# Ranking minibinder mutants against a probable chorismate pyruvate-lyase

A helical phenylalanine sat at the heart of the site on the target, a probable chorismate pyruvate-lyase from Pseudomonadota. Nonpolar residues surrounded it, arginines lined the rim, and an 80-residue minibinder covered the patch with two helices. All structures and binding outcomes here were computed, not measured.

Target: MRIRPHSETWLKRPPRPRVPARLRPWLTDPGSLTARIRSRCSLFSVNVLAQRLAVPHPDEAALLGLRRGELAWLREVLLVADGVPVVFARSILPRHDVRGAWILFQGLGSRPLGAALFADPRIGRKPLACACLDRRDARYHRASAAAAPRRLPLALWARRSLFGLRGRTLLVSEVFLPTILELPT

Starting binder: MEGKSKEEAIEALREAKEMVEENPKVWKEFFKLFLEQAEKIAKGTDDQELKDDAKELLLAIAKHAEPEFREKVLKVIEEL

Each mutant was built on the baseline, meaning the best design so far. Edits were always in the binder; Arg38 and all residues numbered 98 or higher belonged to the target.

## Helix 1 and the following loop

A16L enlarged an alanine that only grazed target Ala101 and Leu104. With this edit, the complex was predicted to be less stable. No reliable pose emerged, but leucine may have been too bulky for the gap.

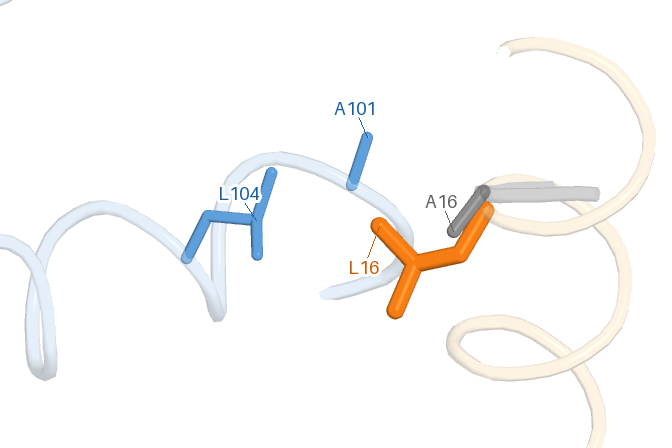
A16L beside target Ala101 and Leu104, with the old side chain gray, the new one orange and target residues blue. Dashes in these pictures mark polar contacts in a single prediction; the text counts only contacts that most of the models share.

N23W replaced a loop asparagine lightly touching target Ala119, Asp120 and Pro121. Compared with the baseline, it produced looser predicted binding. The pose was uncertain, so a poor fit for the large indole was only a guess.

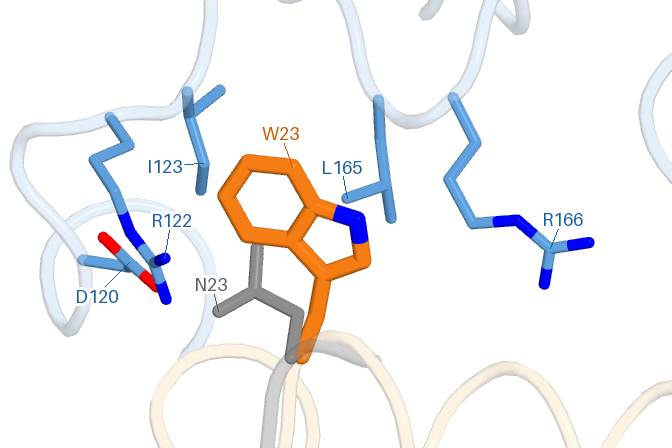
N23W, with the old binder laid onto the new pose, near target Asp120, Arg122, Ile123, Leu165 and Arg166.

E15I removed a glutamate that formed salt bridges with target Arg166 and Arg168, lay against Gly100 and hydrogen-bonded to the Ala101 backbone. Following the edit, modelled binding was reduced. The binder could not be placed confidently, plausibly because isoleucine could supply neither the charge nor the hydrogen bond.

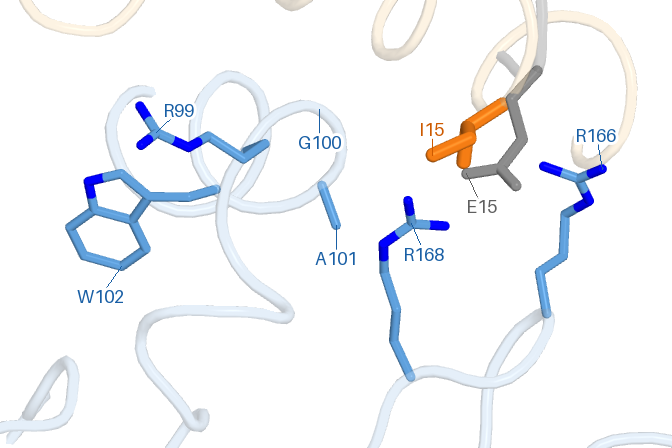
E15I near target Gly100, Ala101, Arg166 and Arg168.

## Helix 2 and the nonpolar patch

F34I exchanged a ring resting on target Leu104 and Phe105 for a branched side chain. The complex was predicted to be about as stable as before, and Phe34 stayed. Ile34 made no consistent target contact, suggesting that the ring's contacts were dispensable in this design.

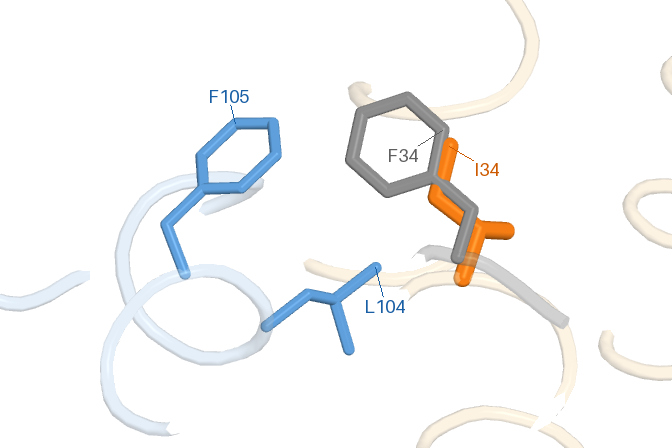
F34I beside target Leu104 and Phe105.

V26G removed a side chain pressed against target Ala116, Ala119 and Asp120. It produced far tighter predicted binding and became the baseline. Gly26 merely brushed Ala119, but binder Trp27 now reached Ala119, Phe30 reached Ala115, and Asn23 hydrogen-bonded to the Ala119 backbone. Valine had probably propped the helices apart, so closer packing may have outweighed glycine's usual cost in a helix.

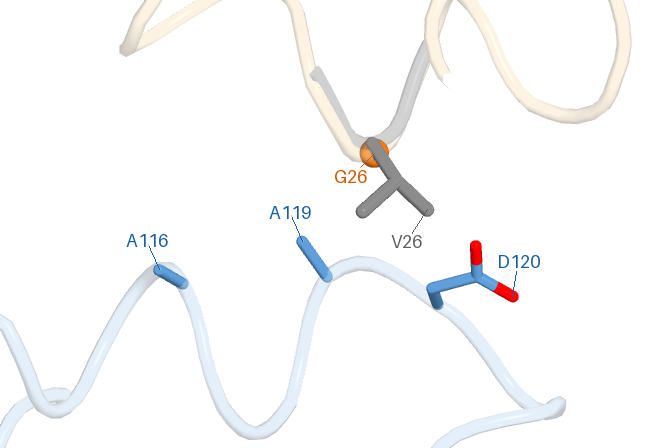
V26G opposite target Ala116, Ala119 and Asp120.

F34M put a flexible chain in place of the ring on target Leu104 and Phe105. Computed binding was reduced. Met34 kept only Phe105, and although binder Met19 gained Phe105, Trp27 lost its Asp120 hydrogen bond and Ile123 contact. Since isoleucine had been tolerated earlier, the disturbance at Trp27 seemed a likelier cause than the missing ring.

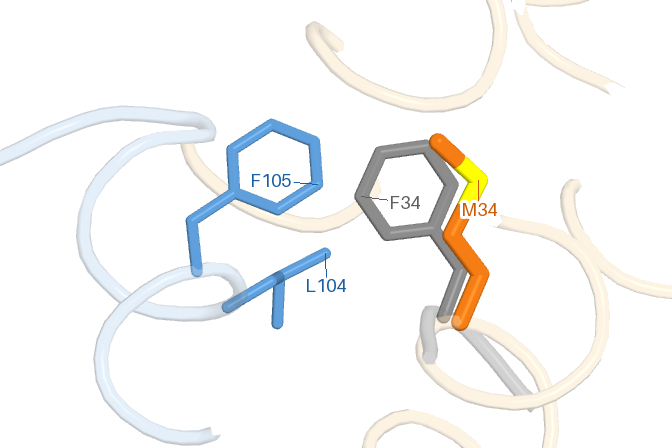
F34M beside target Leu104 and Phe105.

## The loops and the periphery

K4Y changed a loop lysine lying against target Ile103. The complex was predicted to be more stable, and the edit was kept. Tyr4 covered both Val98 and Ile103, and that broader nonpolar contact probably offset the loss of some packing by binder Glu15 and of the salt bridge from binder Glu22 to Arg166.

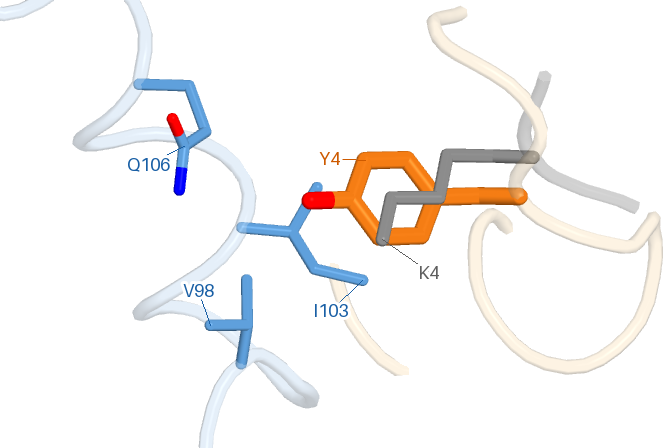
K4Y near target Val98, Ile103 and Gln106.

N23Y replaced the asparagine, by then hydrogen-bonded to target Asp120. Against the baseline it gave tighter predicted binding and was carried forward. Tyr23 lay along Asp120, Pro121 and Arg122, and binder Phe30 gained Phe105, though Tyr4 lost Val98 and Glu22 its salt bridge to Arg122. Tyrosine may have fitted this loop where tryptophan was too large, although the two were tried on different baselines.

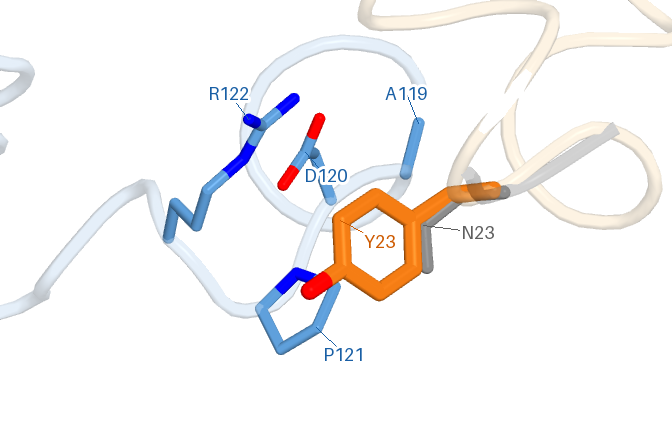
N23Y alongside target Ala119, Asp120, Pro121 and Arg122.

A9L+K32P+E66D changed a lysine that skimmed target Arg111 and two residues without steady target contacts. Predicted binding was enhanced, and all three edits joined the baseline. Leu9 grazed Ile103, Pro32 still skimmed Arg111, Asp66 made no lasting contact, and Tyr4 regained Val98. No edit could be credited alone, and these small changes did not clearly explain the gain, especially as proline usually strains a helix.

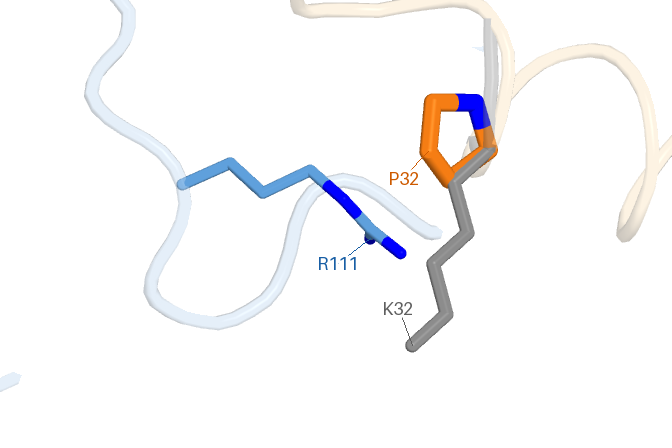
K32P beside target Arg111.

## The central patch and its rim

E18I+M19R+W27F altered a glutamate paired with target Arg122 and Arg166, a methionine on Ala101, and a tryptophan that nestled among Phe105, Ala116, Ala119 and Ile123 while hydrogen-bonding to Asp120. The complex was predicted to be far less stable. Arg19 gained a salt bridge to Asp120, but Ile18 only brushed Arg122, and Phe27 kept just its packing on Ala119 and Asp120. Lost charge pairing and the smaller ring could both have contributed.

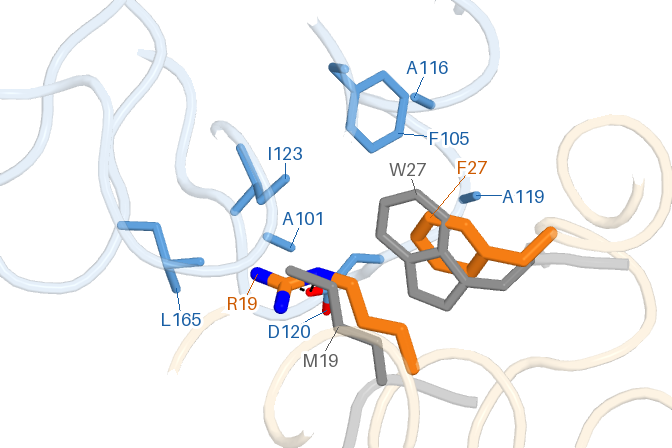
W27F and M19R among target Ala101, Phe105, Ala116, Ala119, Asp120 and Ile123.

W27P changed that same tryptophan alone. Relative to the baseline, it produced far looser modelled binding. Pro27 scarcely reached target Asp120 and Arg122, and Arg122 traded binder Glu18 for Met19 and Glu22. Losing the indole's packing and hydrogen bond was the likely cause, perhaps compounded by helix distortion.

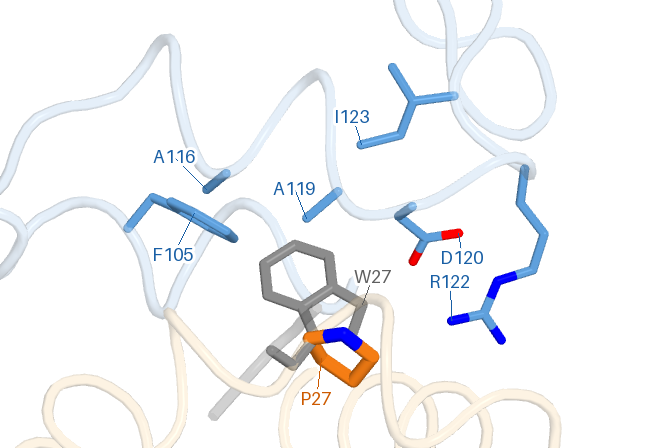
W27P among target Phe105, Ala116, Asp120, Arg122 and Ile123.

F30V shrank a residue spanning target Phe105, Leu108, Ala115 and Ala116. Afterwards, predicted binding was reduced. Val30 held only Phe105 and Ala116, apparently too short to cover the patch, and contacts gained by binder Glu15 and Gln37 did not seem to compensate.

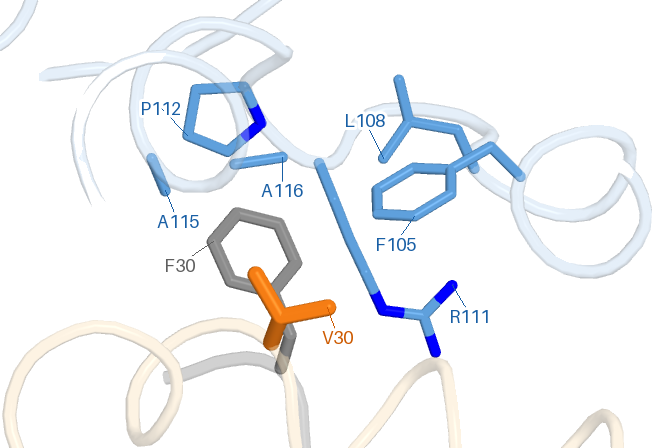
F30V facing target Phe105, Leu108, Ala115 and Ala116.

Q37T replaced a glutamine resting on target Leu104. The modelled complex was far less stable. Thr37 still touched Leu104, but binder Ala12 lost Leu104 and Phe30 lost Phe105. The short, branched threonine may have shifted the helix, though the contacts did not fully explain so large a drop.

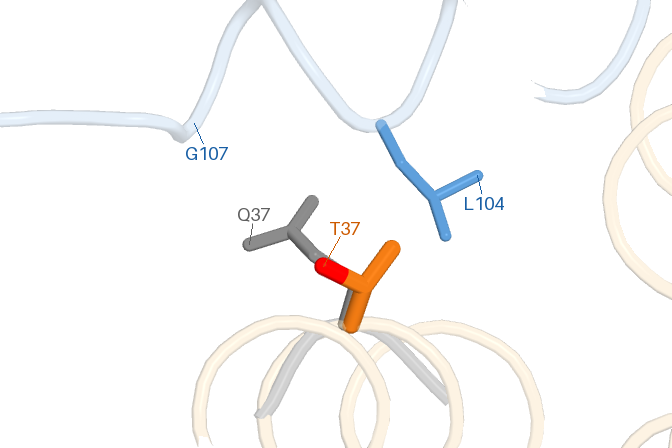
Q37T near target Leu104 and Gly107.

G26V restored valine where glycine had just brushed target Ala119. It gave far looser predicted binding than the baseline. Val26 again pressed on Ala116, Ala119 and Asp120. Despite new contacts with Pro112 and Leu113, binder Trp27 lost Ala119 and Phe30 lost Ala115, supporting the idea that valine acted as a wedge.

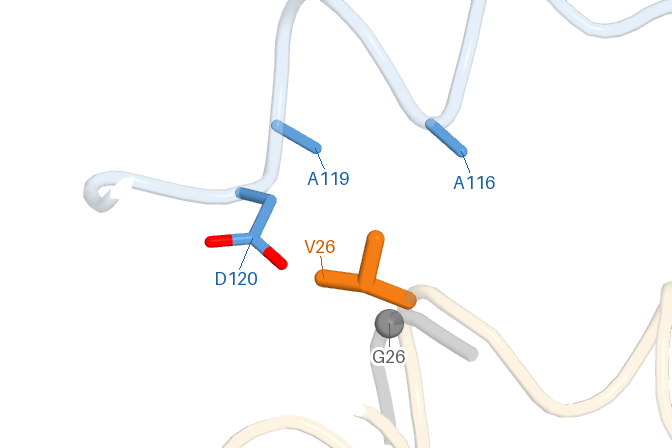
G26V opposite target Ala116, Ala119 and Asp120.

L33F enlarged a leucine touching target Phe105, Gly107, Leu108 and Arg111. Predicted binding was essentially unaltered, so Leu33 stayed. Phe33 added Leu104, but binder Phe30 and Phe34 both lost Phe105, suggesting that the ring gained ground at its neighbours' expense.

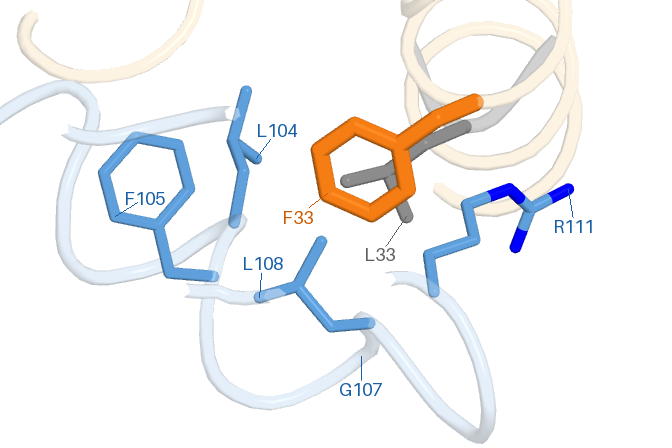
L33F among target Leu104, Phe105, Gly107, Leu108 and Arg111.

## The start of helix 1

E8F replaced a glutamate in glancing contact with target Ile103. The complex was predicted to be less stable. Phe8 did settle against Ile103, so the contacts left this result unexplained.

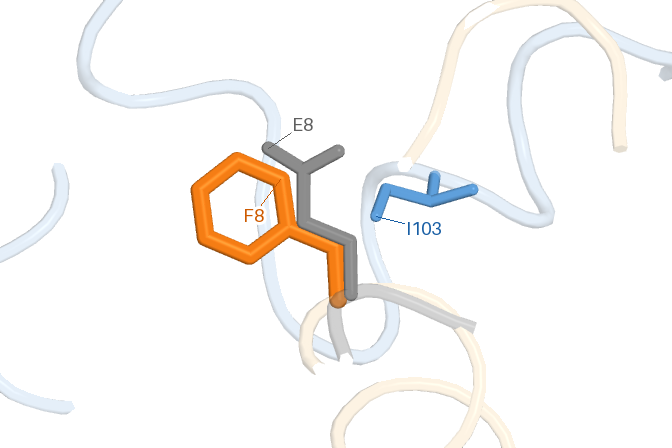
E8F beside target Ile103.

## The whole interface

The best design carried K4Y+A9L+N23Y+V26G+K32P+E66D. Its predicted binding was far better than the starting binder's, and its interface was modelled with confidence.

Final binder: MEGYSKEELIEALREAKEMVEEYPKGWKEFFPLFLEQAEKIAKGTDDQELKDDAKELLLAIAKHADPEFREKVLKVIEEL

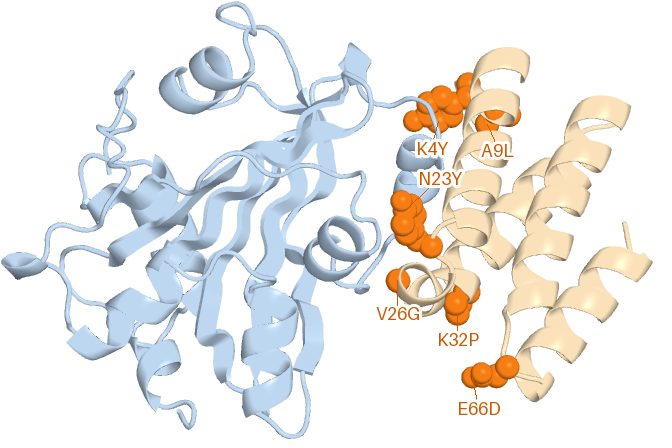
The final complex, with the target pale blue, the binder pale orange and side chains that differ from the start as orange spheres.

The predictions favored large hydrophobic binder residues around target Phe105: Trp27, which also hydrogen-bonded to Asp120, Phe30, and leucine or phenylalanine at 33. Glycine at 26 appeared to let that face sit close. At the edges they favored tyrosines at 4 and 23, glutamine at 37, and glutamate at 15 facing target Arg166 and Arg168. Position 34 tolerated isoleucine but, on a later baseline, not methionine.

They disfavored extra bulk at 16 and 26, tryptophan at 23, phenylalanine at 8, a nonpolar residue at 15, and the smaller replacements tried at 27, 30 and 37.